# Minibinder substitutions against a Fulvimarina DUF1499 protein

The starting design is a 64-residue helical minibinder that lays two helices against a DUF1499 domain-containing protein from Fulvimarina. All structures and binding effects described here come from computation rather than measurement.

Target sequence: MGKRFKIFAAGLGLFGLAAAGTFYLLGPERVWRLAGDPDQGSVDWDAIERSPNPNDALACSVAACATPAEITLPLYDATPEELLKEADEIIRGGTLSGNVQRVDDGQDPNAKRYVVRTPLMGYPDTLNLGVRAVEGRAGLLLYSRSLLGRSDLGANRRRIQKIIDALRPKSLPEA

Starting design: SLYHEVASFLESELERLEREEREAREEGSEEAEEIEEEIDVLEPAIEILRFLGFLIYVAKYLLD

Predicted structure:
Amino acid sequence: MGKRFKIFAAGLGLFGLAAAGTFYLLGPERVWRLAGDPDQGSVDWDAIERSPNPNDALACSVAACATPAEITLPLYDATPEELLKEADEIIRGGTLSGNVQRVDDGQDPNAKRYVVRTPLMGYPDTLNLGVRAVEGRAGLLLYSRSLLGRSDLGANRRRIQKIIDALRPKSLPEA
Amino acid sequence: SLYHEVASFLESELERLEREEREAREEGSEEAEEIEEEIDVLEPAIEILRFLGFLIYVAKYLLD
């Protein structure tokens, strides 16, 4: 027991250090790439295929999308182009924790898409941003979803809420 | 389970703090910065719990 247990325990300790070292040397980005493409693509705002797991969140302005959303946004007193620009600046401008990389090809003038990696573990989440003209105003659409895991413990909803809170000075009080 | 109790508690605390920060910023209160610091302490814990939850799920799946 004594000598053999000490050798076994030392072996487990060395394996744990090697695993942690490998994770940090490769970096979270490379490690998580093994789980799939962090860019999960564009969305059809009227027919979003929601995750079967509690690891996504959707926000839409009133009358802007047909898919049920857990967060209802106001309409904004701006053109869709202006709203898209302001939301993009907020998303890329340091409001969100971690690293933000824009990944869309720019072909849709009403949409942008990002990969957001969390600051400690580097979990890749996909964030879709959309805008629509609604009765002379601009509607906002945000969809945030995780690549990894079963539950995001509210991370995608909180991310959307941070964006909304930063936009609040730009909104008008309207249903 | 203990994992779910801890995770639910931290998720609830973050949601509460974010709501309080939002209210403090709307009022112009200096408390908003203090609340932001509390949130900054808890967010890494949530990331670690997301990873542990994933590992627990995989282990349960493989044992079933």
């Amino acid at each position: 027991m004594g000598k053999r247990f000490k050798i076994f325990a030392a072996g487990l300790g060395l394996f744990g250090l090697a695993a942690a070292g490998t994770f940090y040397l490769l970096g979270p980005e490379r490690v998580w790439r093994l789980a799939g493409d962090p860019d999960q693509g564009s969305v059809d705002w009227d027919a979003i295929e929601r995750s079967p797991n509690p690891n996504d969140a959707l926000a839409c302005s009133v009358a802007a999308c047909a898919t049920p959303a857990e967060i209802t946004l106001p309409l904004y007193d701006a053109t869709p182009e202006e709203l898209l620009k302001e939301a993009d600046e907020i998303i890329r401008g340091g409001t969100l924790s971690g690293n933000v990389q824009r990944v869309d090809d720019g072909q849709d003038p009403n949409a942008k898409r990002y990969v957001v990696r969390t600051p400690l573990m580097g979990y890749p989440d996909t964030l879709n941003l959309g805008v629509r003209a609604v009765e002379g105003r601009a509607g906002l659409l945000l969809y945030s979803r995780s690549l990894l895991g079963r539950s995001d413990l509210g991370a995608n909803r909180r991310r959307i809420q941070k964006i909304i809170d930063a936009l609040r000075p730009k909104s008008l009080p309207e249903a | 389970s203990l994992y779910h109790e801890v995770a639910s508690f931290l998720e609830s605390e973050l949601e509460r703090l974010e709501r309080e920060e939002r209210e403090a910023r709307e009022e112009g209160s200096e408390e908003a910065e203090e609340i932001e610091e509390e949130i900054d302490v808890l967010e890494p814990a949530i990331e670690i719990l997301r990873f542990l939850g994933f590992l627990i799920y995989v282990a349960k799946y493989l044992l079933d």

The binder's first helix faces a target helix, forming salt bridges with its R157, R158, D165 and R168. The second helix reaches target K162 through E43, then runs along the target's T118–Y123 stretch and the loop carrying R150 and L153. Binder A7, E11, I46, L49 and R50 gather around target L153.

Each variant is built on, and compared with, the template, meaning the best design so far. Substitutions always refer to the binder.

## L49I and R50Y

The L49I and R50Y variant is predicted to be affinity-reducing. In the template, both second-helix residues touch target L153, and R50 also forms a salt bridge with target D125 and a hydrogen bond with S146. The variant has no reliable pose. Losing the charge or introducing a β-branched side chain could be responsible, and the template stays.

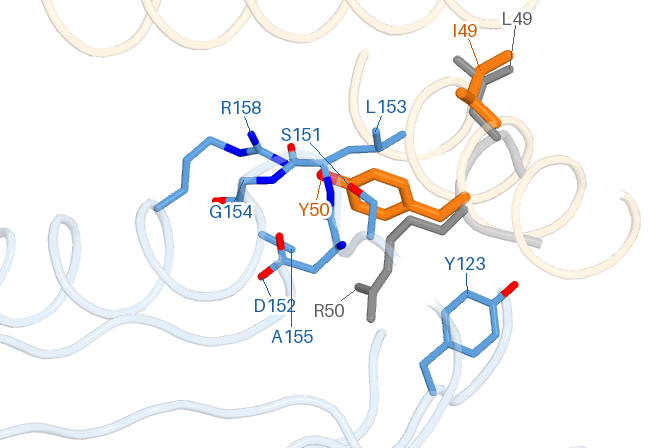
R50Y and L49I near target Y123, D152 and L153, with the variant overlaid on the earlier pose, old side chains gray, new ones orange and target residues blue. Throughout, dashed lines are the polar contacts of just the one model drawn; some don't hold up in repeat predictions, and the text doesn't count them.

## E11L and E21L

In terms of predicted binding, E11L with E21L is an improvement over the template. Position 11 rests against target L153 before and after, and leucine plausibly suits that nonpolar neighbor better than a carboxylate. Position 21 has no lasting target contact in either form. Binder R25 gains a salt bridge with target D165, while A7 leaves target L153 and E18 loses its bridge to R158. Both substitutions carry forward, their shares of the gain unknown.

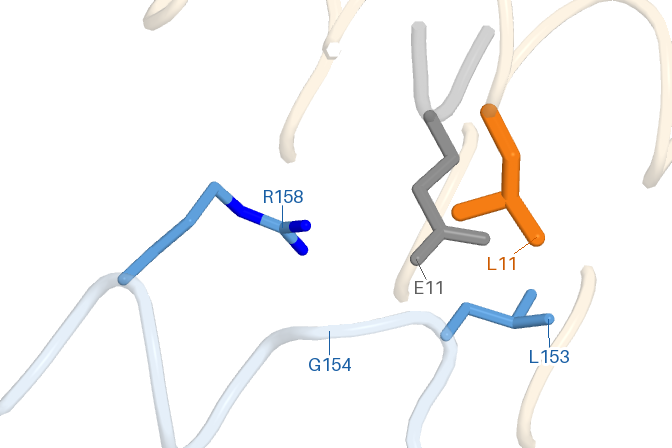
E11L beside target L153, G154 and R158.

## L14A, R50K and L52V

With L14A, R50K and L52V in place, predicted binding falls. In the template, L14 only grazes target R158, L52 has no consistent target contact, and R50 engages target Y123, D125, S146 and the L153 loop. The variant cannot be placed with confidence, and the loss cannot be assigned to one substitution. None is kept.

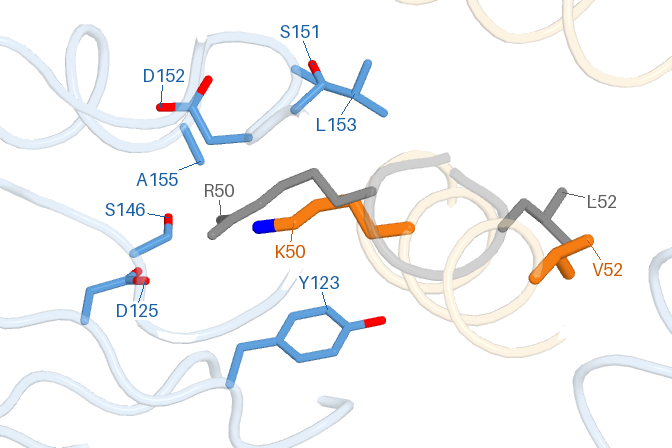
R50K and L52V with target Y123, D125, S146 and L153.

## L14A

L14A alone is a predicted regression from the template, again without a dependable pose. The faint contact between L14 and target R158 hardly explains this; the leucine may instead support the packing of the binder's own helices. This substitution could also account for the preceding result. L14 stays.

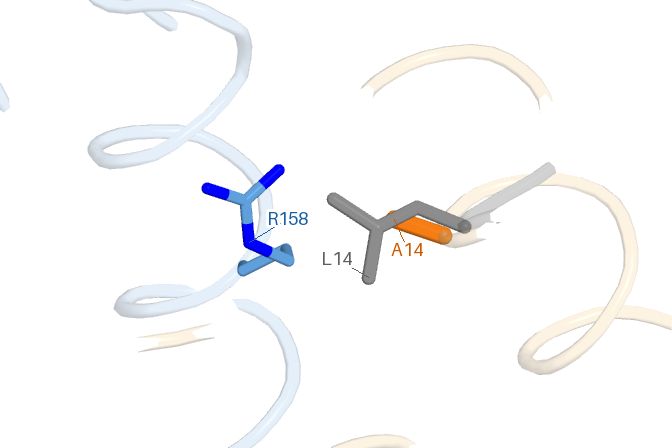
L14A next to target R158.

## L11M, E15D and Y57W

The combination of L11M, E15D and Y57W is predicted to be affinity-enhancing. M11 keeps the contact with target L153, and D15 forms a salt bridge with target R158 where E15 had no stable partner. W57, like the tyrosine, lies against target R150, and its larger ring may offer the arginine more surface.

Binder A7 returns to target L153, R22 replaces R25 as the partner of target D165, and E43 shifts its bridge from target R158 to K162. The substitutions enter the template as a group.

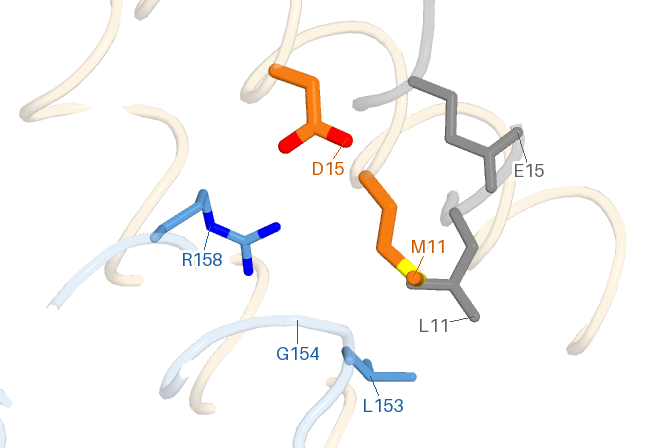
L11M and E15D near target L153, G154 and R158.

## E43H

For predicted binding, E43H is a step backward. E43, on the second helix, hydrogen-bonds to target S97 and forms a salt bridge with K162. The shorter, mostly neutral histidine only brushes that lysine, so the lost polar contacts are a likely cause. The template keeps E43.

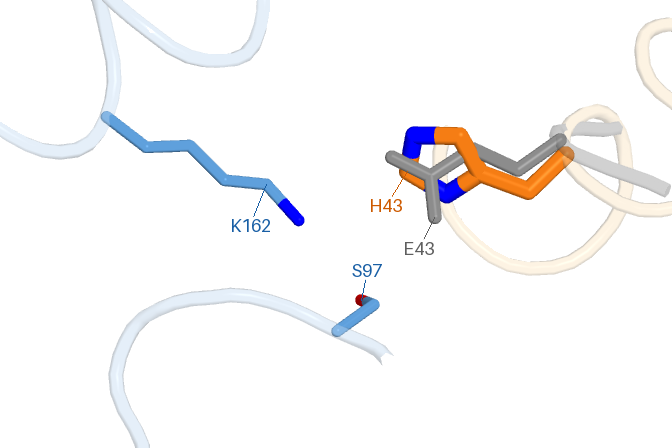
E43H between target S97 and K162.

## P44M

With P44M in place, predicted binding rises. Proline scarcely reaches target L120, whereas methionine settles against it. Better nonpolar contact probably helps, and removing a proline may also steady the second helix. The gain comes even though binder D15 loses its bridge to target R158. M44 joins the template.

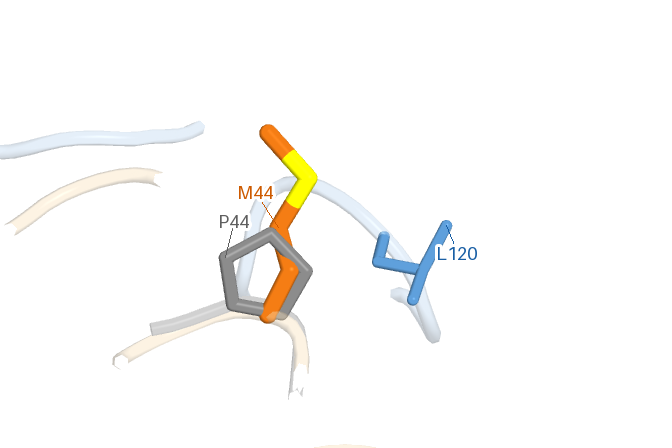
P44M beside target L120.

## D15P, E26I and E47P

D15P, E26I and E47P together give a large predicted regression. In the template, D15 pairs with target R157 and E26 with target R168. E47 hydrogen-bonds to target T118 and to the backbone of L120 and M121, and its own backbone bonds to target Y123.

No trustworthy pose emerges for the variant. The substitutions remove these acidic side chains and put a proline in each helix, so lost contacts and distorted helices are both plausible causes. All are dropped.

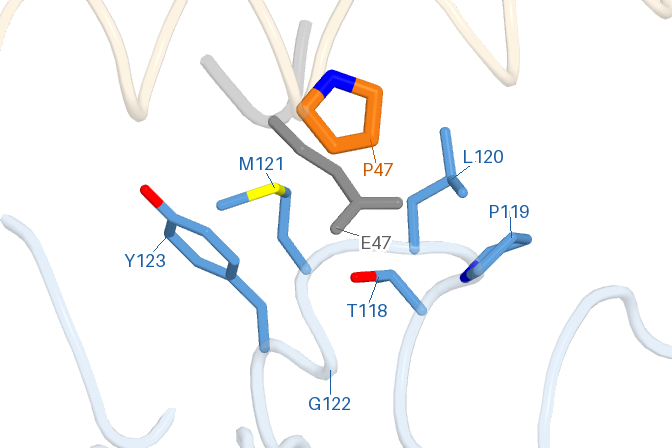
E47P along target T118 to Y123.

## R22K and E43N

The R22K and E43N pair is predicted to be affinity-reducing. K22 behaves like the arginine, pairing with target D165 while sitting near the like-charged R168. N43 gives up the glutamate's salt bridges with target R158 and K162, retaining only a faint contact with R158, which binder E18 stops touching. Position 43 is the likelier cause, though it is not isolated here. The template is unchanged.

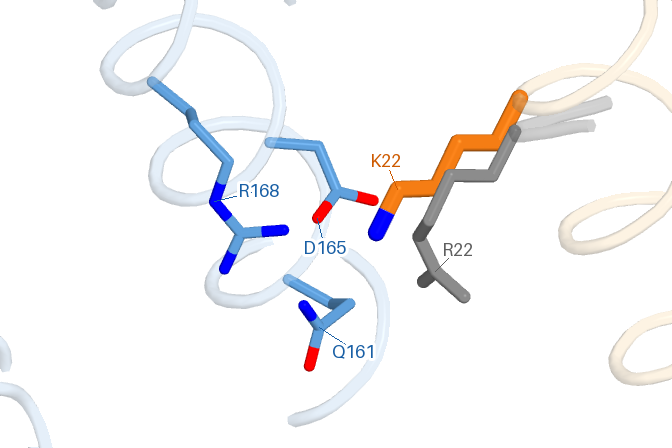
R22K near target Q161, D165 and R168.

## M11N

In terms of predicted binding, M11N is a step back from the template. Asparagine gains a hydrogen bond to target R158 but abandons methionine's contact with target L153. Covering that leucine appears to be worth more than the new polar bond, and M11 stays.

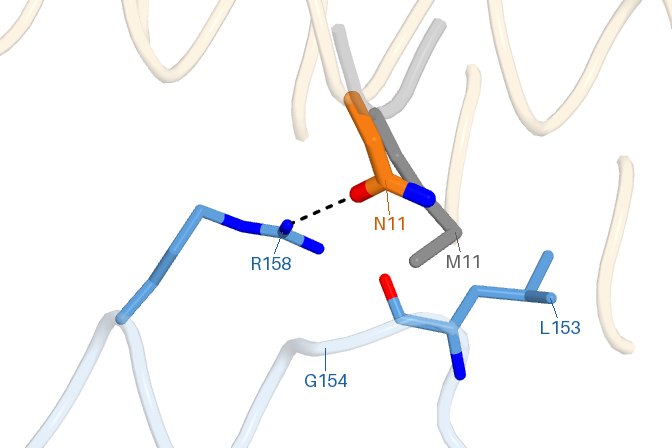
M11N with target L153, G154 and R158.

## E43Q

With E43Q in place, predicted binding falls sharply. Glutamine is nearly the same size and shape as glutamate, yet the salt bridges with target R158 and K162 give way to marginal contacts with S97 and K162. This points to the negative charge as what matters, and the template retains it.

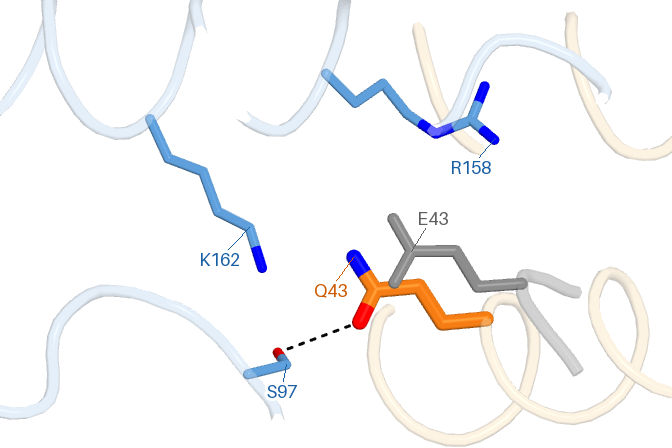
E43Q among target S97, R158 and K162.

## I46L and E47A

I46L with E47A is a major predicted regression. Position 46 touches target L153 either way. A47, however, loses the glutamate's hydrogen bonds and only skims target T118, P119 and M121. Binder M44 leaves target L120 and F51 loses its backbone bond to target Y123.

Binder F54 gains contacts with target W32 and Y123, while R50 moves near the like-charged target R159. The pattern suggests that E47 holds the second helix in position. Neither substitution is kept.

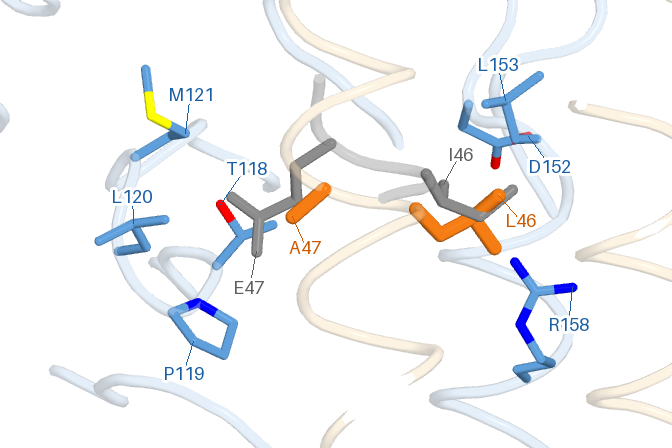
E47A and I46L near target T118 to M121 and L153.

## I46L, R50K and F54E

The I46L, R50K and F54E variant is predicted to be affinity-enhancing. L46 maintains the contact with target L153, although binder A7 loses its own. K50 stays against target Y123, gives up the arginine's contacts with S146, D152 and L153, and hydrogen-bonds to the backbone of L148. E54 keeps the phenylalanine's contact with target G149 and adds a hydrogen bond to the backbone of R150.

Exposed loop backbone offers polar partners, which may explain why these side chains suit it. All three carry forward, showing that I46L and R50K, each seen earlier in a lower-ranked combination, are at least tolerated here.

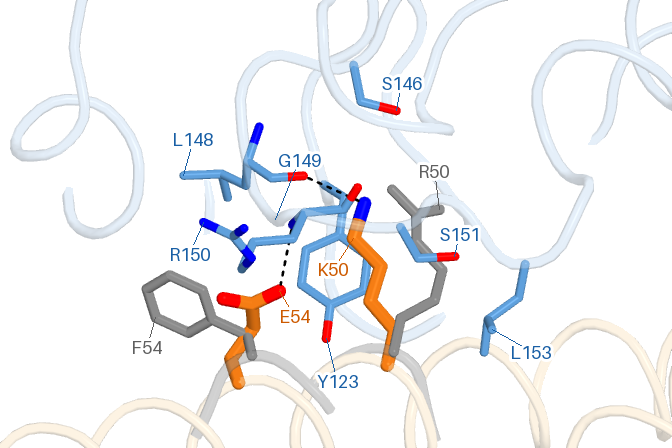
R50K and F54E with target Y123, S146 and the L148 to L153 loop.

## M11P and E43I

For predicted binding, M11P with E43I is a step backward. P11 still touches target L153 but may strain the first helix. I43 trades the salt bridges with target R158 and K162 for nonpolar contact with P119. Either change could contribute, and the template stands.

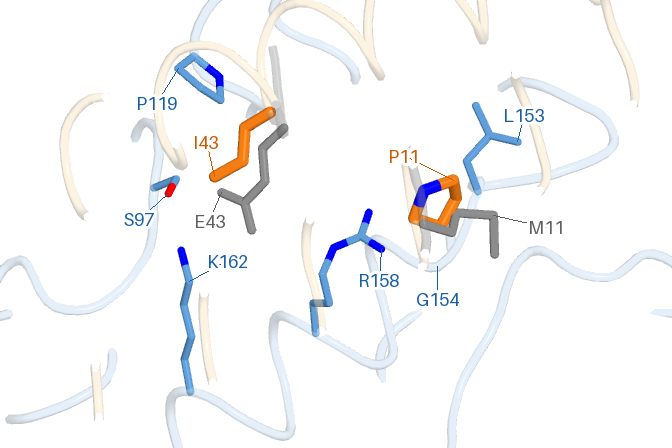
E43I and M11P near target P119, L153, R158 and K162.

## K50D

With K50D in place, predicted binding drops steeply. Aspartate still touches target Y123 but loses the bond to the L148 backbone, being short and unable to donate a hydrogen bond. It may also be repelled by the nearby target D152. Binder E47, L49 and E54 lose contact with target Y123, L153 and G149, respectively. K50 stays.

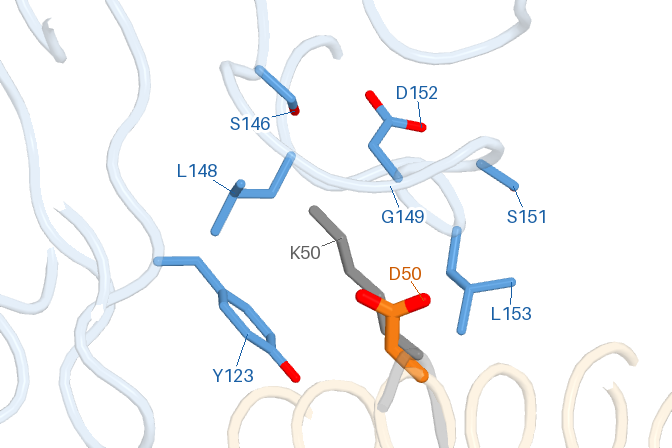
K50D near target Y123, L148 and D152.

## F51S and E54R

F51S with E54R is a large predicted regression from the template. S51 keeps the backbone bond to target Y123 and adds a side-chain bond, but loses the phenyl ring's contact with target M121. R54 loses the bond to the target R150 backbone and only grazes G149. Binder L49 and W57 also leave target L153 and R150. Lost nonpolar contact and a positive charge beside a target arginine may both count. Neither substitution is retained.

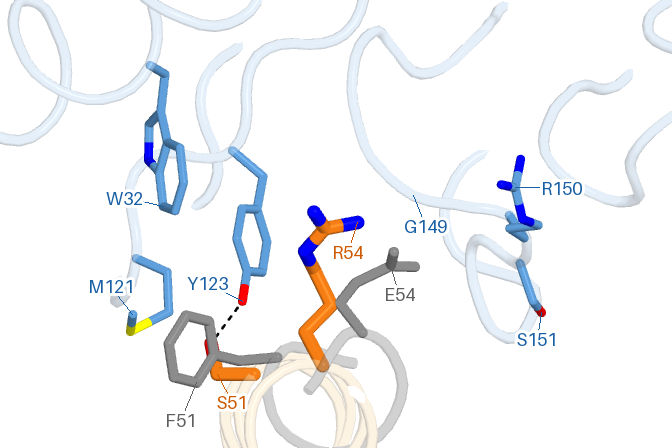
F51S and E54R near target M121, Y123, G149 and R150.

## E18L

E18L is predicted to be affinity-enhancing. The first-helix glutamate makes only slight contact with target K162, whereas leucine lies against both R158 and K162. These basic residues have long aliphatic stems, which plausibly welcome a nonpolar neighbor while binder E43 pairs with their charged tips. Binder D40 also gains a hydrogen bond to target S97. L18 enters the template.

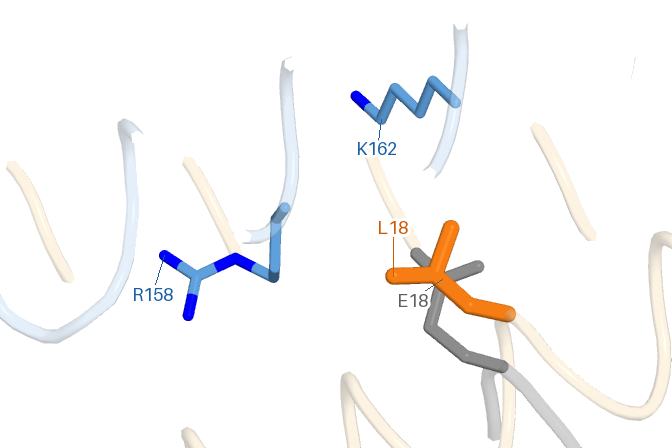
E18L beside target R158 and K162.

## E43K

In terms of predicted binding, E43K is a long step backward. Lysine keeps the hydrogen bond to target S97 but replaces the salt bridges with a positive charge close to target K162, a likely source of repulsion. Binder L18, D40 and E47 lose contact with target K162, S97 and M121, respectively. A new bridge from binder D15 to target R158 does not compensate, and E43 stays.

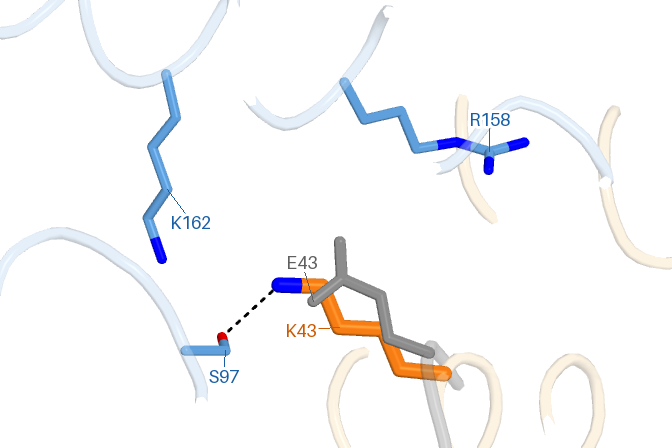
E43K among target S97, R158 and K162.

## Final design

The best design overall is the E18L variant, which carries E11M, E15D, E18L, E21L, P44M, I46L, R50K, F54E and Y57W relative to the start. Its interface is modelled with confidence, and it is predicted to bind far better than the starting design.

Final sequence: SLYHEVASFLMSELDRLLRELREAREEGSEEAEEIEEEIDVLEMALEILKFLGELIWVAKYLLD

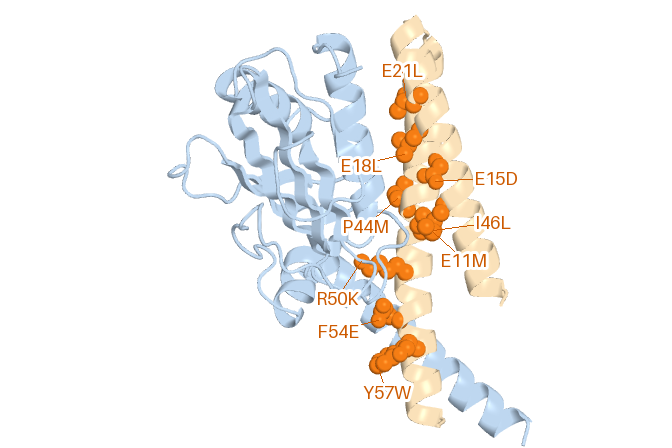
The whole final complex, with the target pale blue, the binder pale orange and side chains that differ from the start as orange spheres.

## What the target wants from a binder

The predictions favor a second helix held by polar anchors. E43 supplies a negative charge to target R158 and K162, and every replacement tried ranks lower. E47 bonds to target T118 and the neighboring backbone, although its replacements come only in combinations. Position 50 suits a long basic side chain, and lysine there goes well with glutamate at 54 along the target's L148–R150 backbone.

Around these anchors, the predictions favor nonpolar contact: M11, L46 and L49 at target L153, M44 at L120, and L18 along the stems of R158 and K162. The best design also keeps F51 against target M121 and W57 against R150, with D15 and R22 pairing with target R157 and D165.

The models argue against neutralizing or reversing the charge at 43, placing aspartate at 50 or asparagine at 11, and trimming L14 to alanine. With less certainty, they also disfavor replacing E47, combining serine at 51 with arginine at 54, and adding prolines to either helix.